The starting design is a helical minibinder modelled against a BFN domain-containing protein from Corynebacterium.

Target: MALAHLAGVYPLGPEEYLCAVLVVEGTSRCLPVWLPPVEGARLVARAAGWHPNRPHATDALVELAQAVAVGPESVEFASYHEGVFACALSFRDGTSVEMRPCDALTVALELDLMLEVDESVVSTASLWLSPEDAAQLFDLELADDRLDVEVAAPQGDDEFEQLMRNLGIDEDDLGGGDVNGVTDEP

Starting design: QKLSRSERFFRLVKIQLRQRGFDFDDPGDIDEIARPLRKIFSSSNPLLIARILYRIYREHKKEKKQ

Predicted starting complex, target first:
């Protein structure tokens, strides 16, 4: 298991999907976790300190987890399969309860639980980010791990970007238009 | 410089494709890489993902033709 933390939730996806970004501690690696629109927006609001006037089902889940005698310990990203993460809430006696990433992240936020990522999930689902990419994509400054990892040959990033540009300026073709003008982005 | 929402999304997809070993010279790999993305976004707009991947494929074929 590797330790991670939620660095932010970013409104990058098509159809208002949000990207929760977990950073693997002590590395330049991140785990992009796509959240559906309603669940992602709720997580953003909770991270900003909002709570509903009446309890949501997730609030009841948090309360129930605290009522278990052995108590909750951590949230795990246990497996990754074809774009889908399996998450679990783990208790101190080794009991676990499977849940969606959005619910798991909410429980971890509300209960201040450690986020753990299985080594197979790090291997298959995480991305290494250069300092430039981390800053440009997420406004993040990550730990420098290039001394511990063989430096990949420079990738042809410019070739891909030039290909996009040379195709004749179809930036609007990519669905970049703001439906409803989302404005609250850090 | 700040990237637009669309630019950030495409940069992220590009990084993911490259780090998963996608070979832009082998168009068959596009379908294999697209499957996880379709599962993530299938309930919202599967045509959007298909349009994105199709455009990347056409651009790659156009460049190779030179």

The binder's first helix lies across a hydrophobic patch formed by target L12, W34, L137 and F138. Its second reaches target E82 and G83, and its third meets target P14. All structures and changes in binding here are predictions, not measurements. Each candidate is compared with the parent sequence, the best design so far.

Which binds more strongly, the parent sequence or a candidate with Q to R at position 19 and E to F at 59?

Result: The parent sequence, in the prediction. The arginine trades a hydrogen bond to target W128's backbone for bonds to S123 and S126, but approaches target R29, which may repel it. Neither residue at 59 makes steady contact.

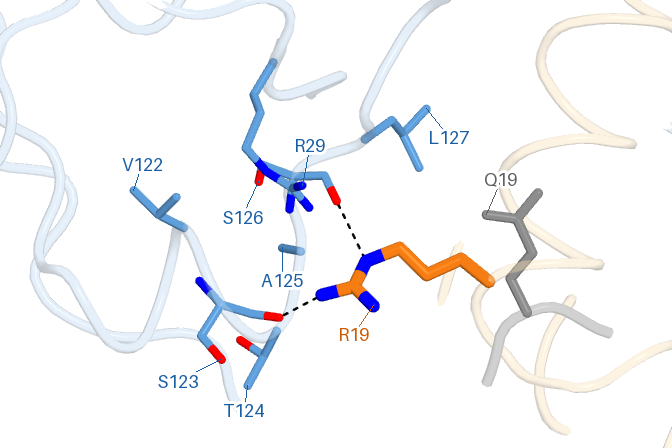
Q to R at 19 near target R29, S123 and S126, with the old side chain gray, the new orange and the target blue. Only one of the repeated predictions is pictured each time, with dashes for its possible hydrogen bonds; the text goes by what most predictions agree on, which may be fewer bonds.

Is L to F at position 12, with F to G at 41 and K to N at 62, beneficial, detrimental or neutral?

Result: Predicted to be strongly detrimental. No reliable binding arrangement emerges. Phenylalanine may crowd the leucine's place against target W34 and F138, while glycine removes a ring that touched target P14, Y17 and W34.

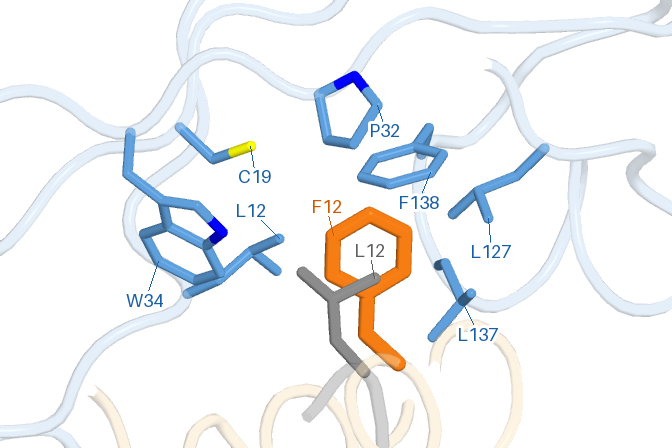
L to F at 12 among target W34, L127 and F138.

Is R to K at position 8, with P to Y at 36 and I to V at 40, worth synthesizing for tighter binding?

Result: Likely so; predicted binding improves, and all three edits carry forward. The tyrosine hydrogen-bonds to target Y80 and rests against E82 and G83, a plausible source of the gain. The lysine still touches target L12 and L137, and the valine W34 and G83, though the binder shifts.

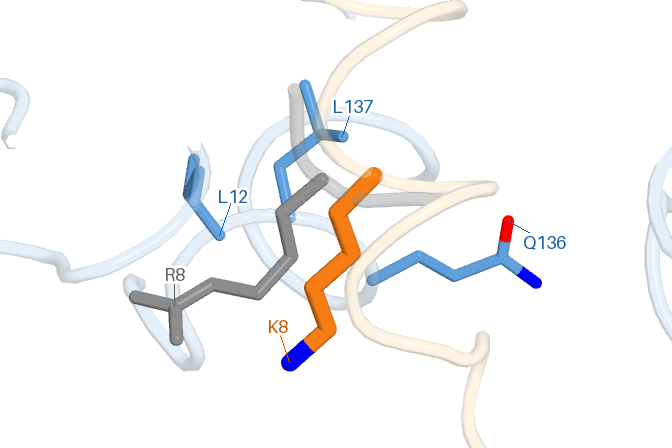
R to K at 8 beside target L12, Q136 and L137.

Is L to M at position 3, with Y to F at 36 and E to F at 59, an upgrade?

Result: No, a predicted downgrade. Without its hydroxyl, the ring at 36 loses the bond to target Y80, which may explain the decline. The methionine keeps target Q136, and 59 still has no steady partner.

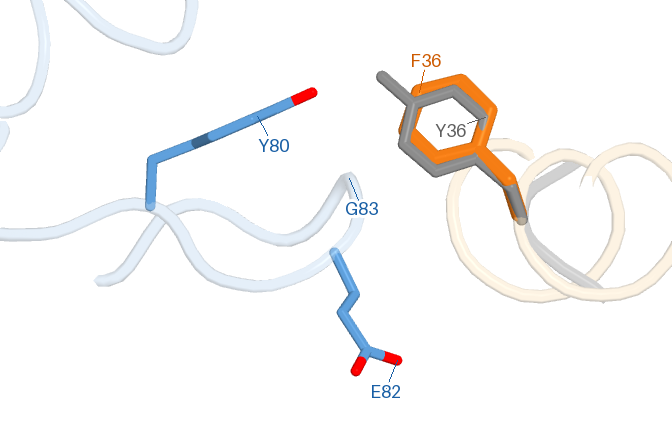
Y to F at 36 near target Y80, E82 and G83.

How does F to M at position 9, with S to V at 42 and R to A at 55, rank against the parent sequence?

Result: The parent sequence appears stronger in the model. Methionine loses target P14, perhaps for lack of a broad ring. The valine touches target P36, and 55 has no steady contact either way.

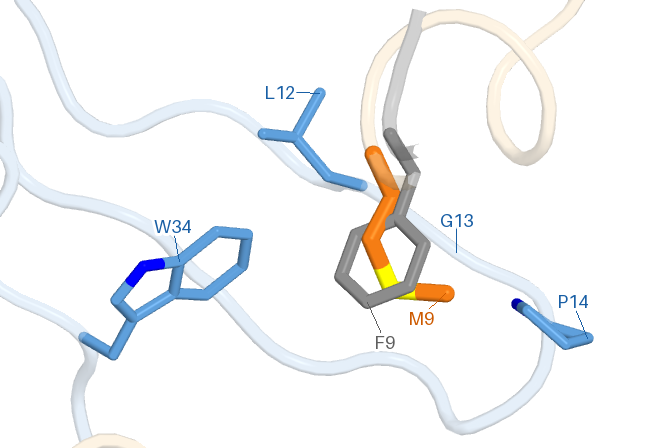
F to M at 9 beside target L12, G13, P14 and W34.

Which label fits E to Q at position 7 with R to V at 11?

Result: Detrimental, as computed. Valine keeps target L137 but cannot replace the arginine's salt bridge to D133 or hydrogen bond to Q136, a likely cost. The glutamine only grazes target L174.

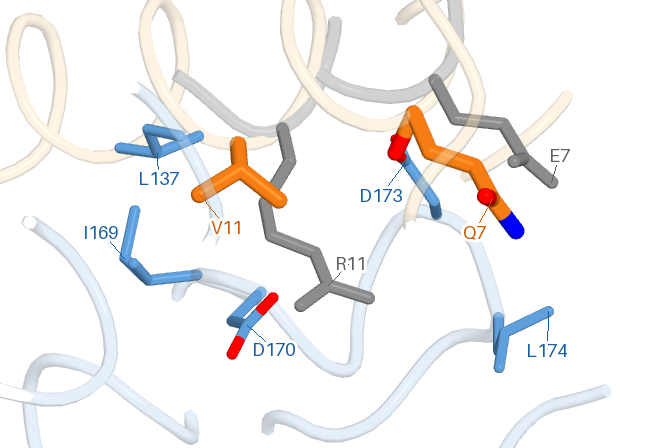
R to V at 11 and E to Q at 7, with target L137 and L174.

Does E to D at position 7, with L to A at 12 and R to A at 20, merit synthesis?

Result: No, it is expected to bind far worse. Alanine at 12 no longer reaches target F138, probably leaving a gap, and alanine at 20 forfeits a salt bridge to target E82. Position 7 makes no steady contact.

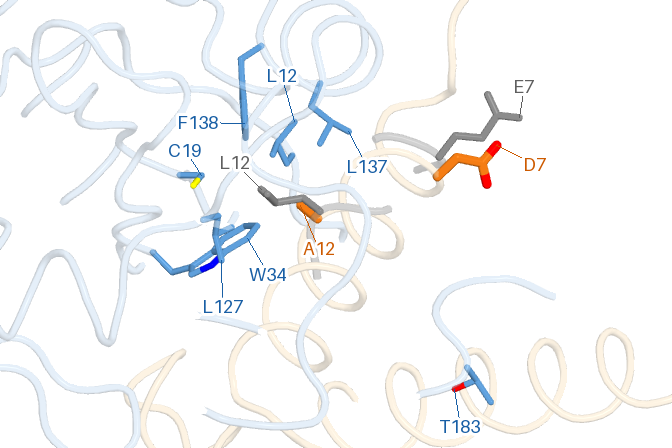
L to A at 12 and E to D at 7, with target W34, L137 and F138.

Does K to F at position 8, with I to E at 15, improve on the parent sequence?

Result: No, it is a large predicted downgrade. The phenylalanine adds contacts with target L129 and F138, but the glutamate loses L127 and the binder moves. A charge may be poorly suited to this greasy surface.

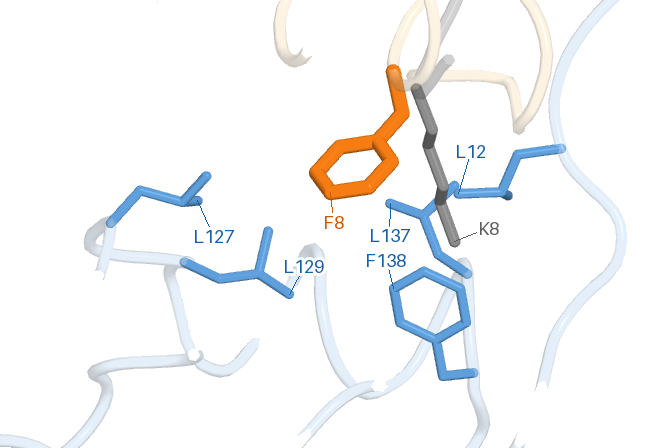
K to F at 8 among target L12, L129, L137 and F138.

Which ranks higher, the parent sequence or K to N at position 2 with L to P at 12 and R to E at 51?

Result: The parent sequence is predicted far stronger. The model cannot place this candidate with confidence. Proline probably disrupts the first helix, and the other edits remove positive charges that paired with target D139 and E15.

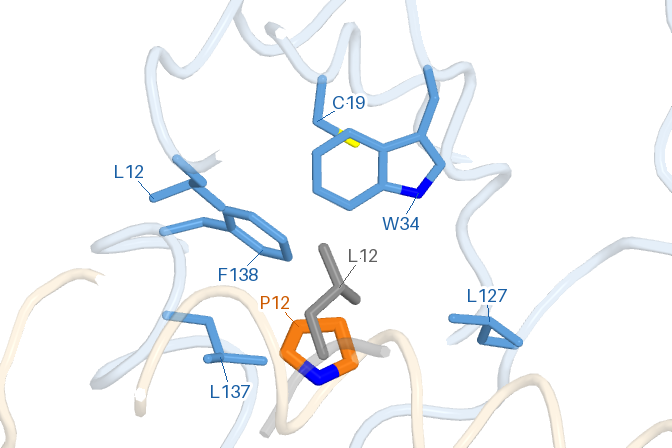
L to P at 12, overlaid on the parent's pose near target W34 and F138.

How should R to A at position 5, with F to V at 9 and L to V at 48, be labelled?

Result: Strongly detrimental, by prediction. Alanine loses hydrogen bonds to the backbone of target P11 and G13. Both valines lose target P14, and the one at 48 also loses Y17. These shorter side chains seem unable to hold the target loop.

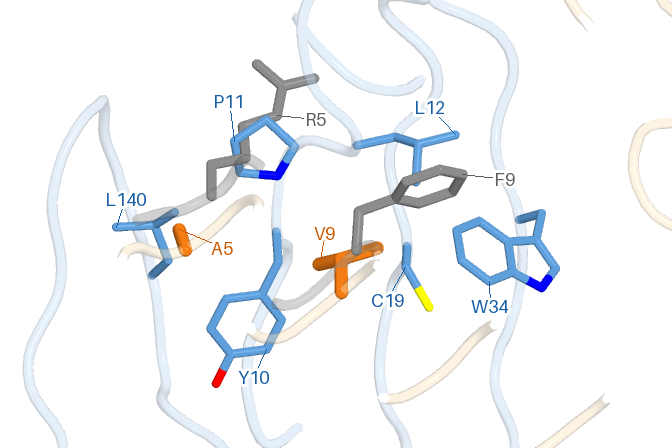
F to V at 9 and R to A at 5, near target P11, L12 and W34.

Is R to Q at position 11, with F to I at 41 and E to L at 59, worth making?

Result: No, modelled binding is much worse. Glutamine, though polar, bonds to neither target D133 nor Q136. Isoleucine still touches target Y17 and W34, but the backbone hydrogen bond from 41 to Y17 disappears. Position 59 remains without steady contact.

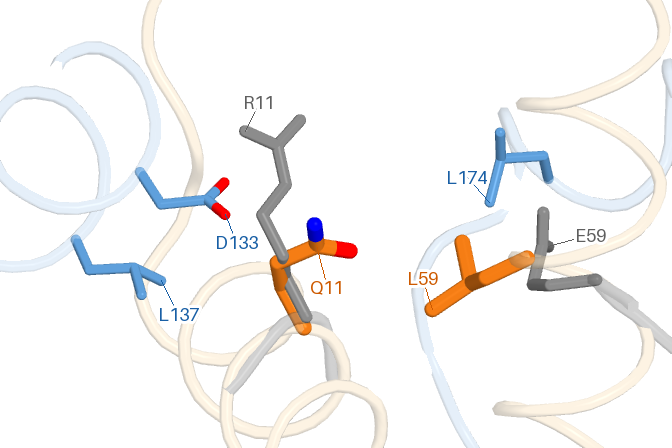
R to Q at 11 and E to L at 59, with target D133, L137 and L174.

Is L to M at both positions 3 and 48 an upgrade?

Result: Yes, a predicted upgrade, and both edits are kept. Methionine at 3 touches target L137 as well as Q136, while 48 retains target P14, E15 and Y17. Flexible side chains may fit better, but the contacts explain little, and the same edit at 3 appeared in a weaker candidate.

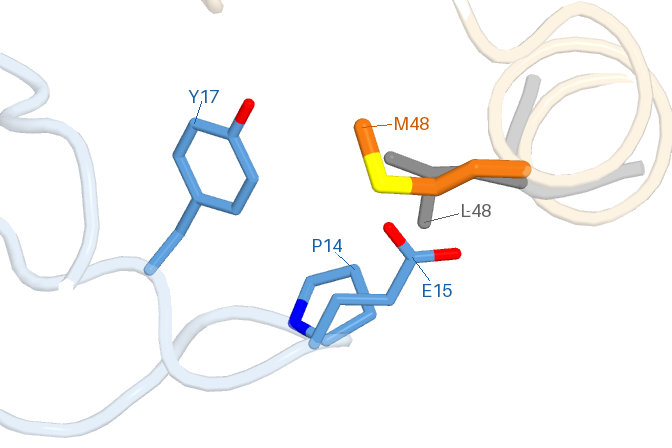
L to M at 48 beside target P14, E15 and Y17.

How does Q to L at position 1, with F to L at 41, compare with the parent sequence?

Result: The parent sequence is computed to bind more strongly. Position 1 has no steady partner. Leucine at 41 touches target Y17 and W34 but loses the backbone bond to Y17, suggesting that phenylalanine seats the helix better.

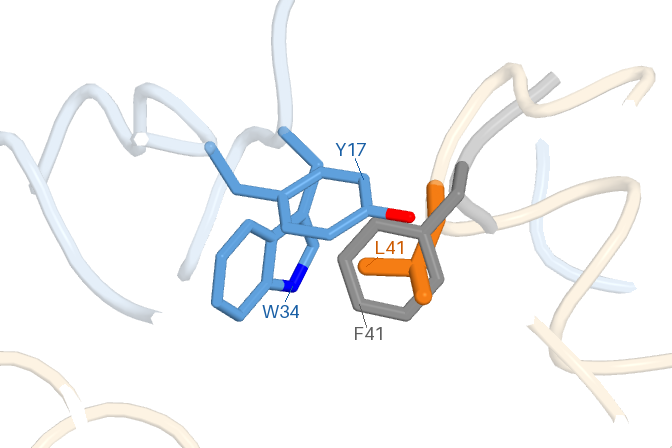
F to L at 41 beside target Y17 and W34.

Is Q to V at position 16, with K to R at 39 and F to M at 41, helpful, harmful or neutral?

Result: Very harmful, the model predicts. Valine loses contact with target P32 and a hydrogen bond to W34; methionine also loses W34. The arginine gains a salt bridge to target E82, but binder R20 loses its own.

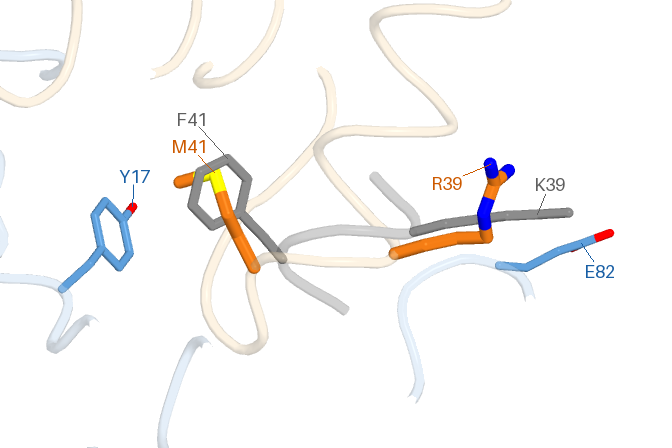
F to M at 41 and K to R at 39, with target Y17 and E82.

Would M to Q at position 3, with E to Y at 59, be worth synthesizing?

Result: No, predicted binding falls sharply. Glutamine lets go of target Q136 and L137, suggesting that 3 needs a hydrophobic side chain. The tyrosine finds no steady partner, so the contacts cannot explain any part it plays.

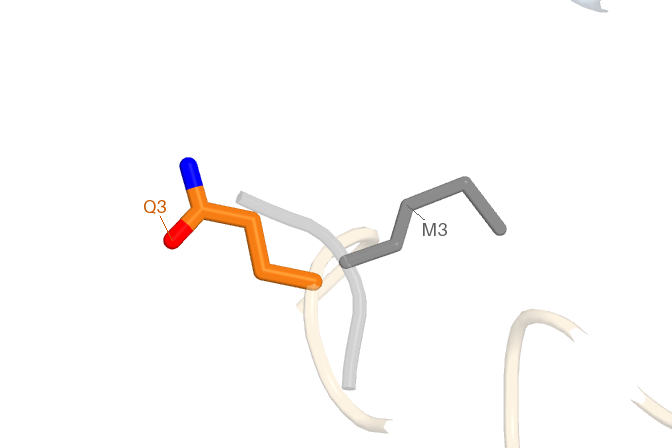
M to Q at 3, with no target residue close enough to draw.

Is R to Y at position 11, with K to N at 39 and V to I at 40, a step up?

Result: Yes, predicted binding improves, and these edits stay. Tyrosine replaces the salt bridge to target D133 with a hydrogen bond and lies against D133 and L137, so charge seems dispensable here. Asparagine bonds to target E82's backbone, and isoleucine keeps W34 and G83. No edit can be credited alone.

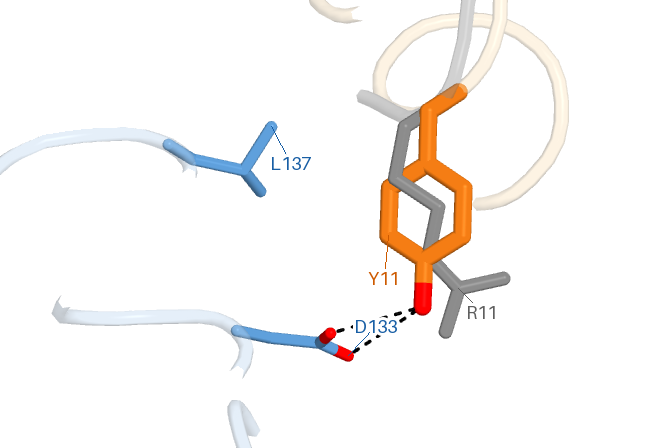
R to Y at 11 beside target D133 and L137.

This candidate is the best overall, predicted to bind far better than the starting design, with a confidently modelled interface.

Final design: QKMSRSEKFFYLVKIQLRQRGFDFDDPGDIDEIARYLRNIFSSSNPLMIARILYRIYREHKKEKKQ

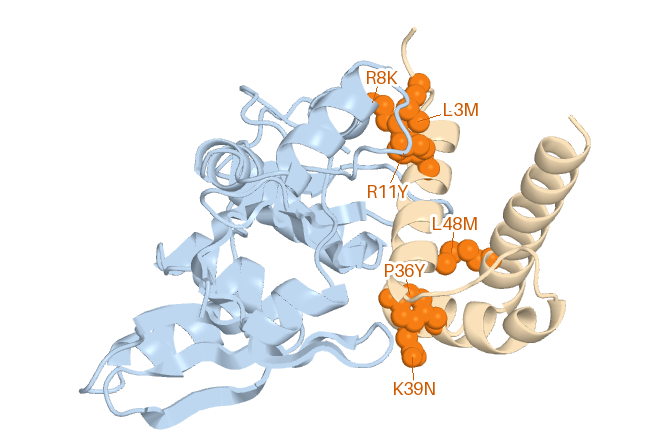
The final complex, target pale blue and binder pale orange, with side chains that differ from the start as orange spheres.

What does this target want from a binder? Edits came in groups, so individual roles are inferred. The predictions favor a hydrophobic core around target W34: leucine at binder position 12 and phenylalanine at 9 and 41. Flanking it, they favor isoleucine at 15, valine or isoleucine at 40, and methionine or leucine at 3 and 48.

Around the rim, they favor specific polar bonds: binder R5 to the target's P11 and G13 backbone, Y11 to target D133, Q16 to target W34, Y36 to target Y80, and R20 and N39 to target E82. They disfavor shrinking the core, swapping out leucine at 12, placing charge at 15 or 19, and adding hydrophobic bulk at 59, which makes no steady contact with the target.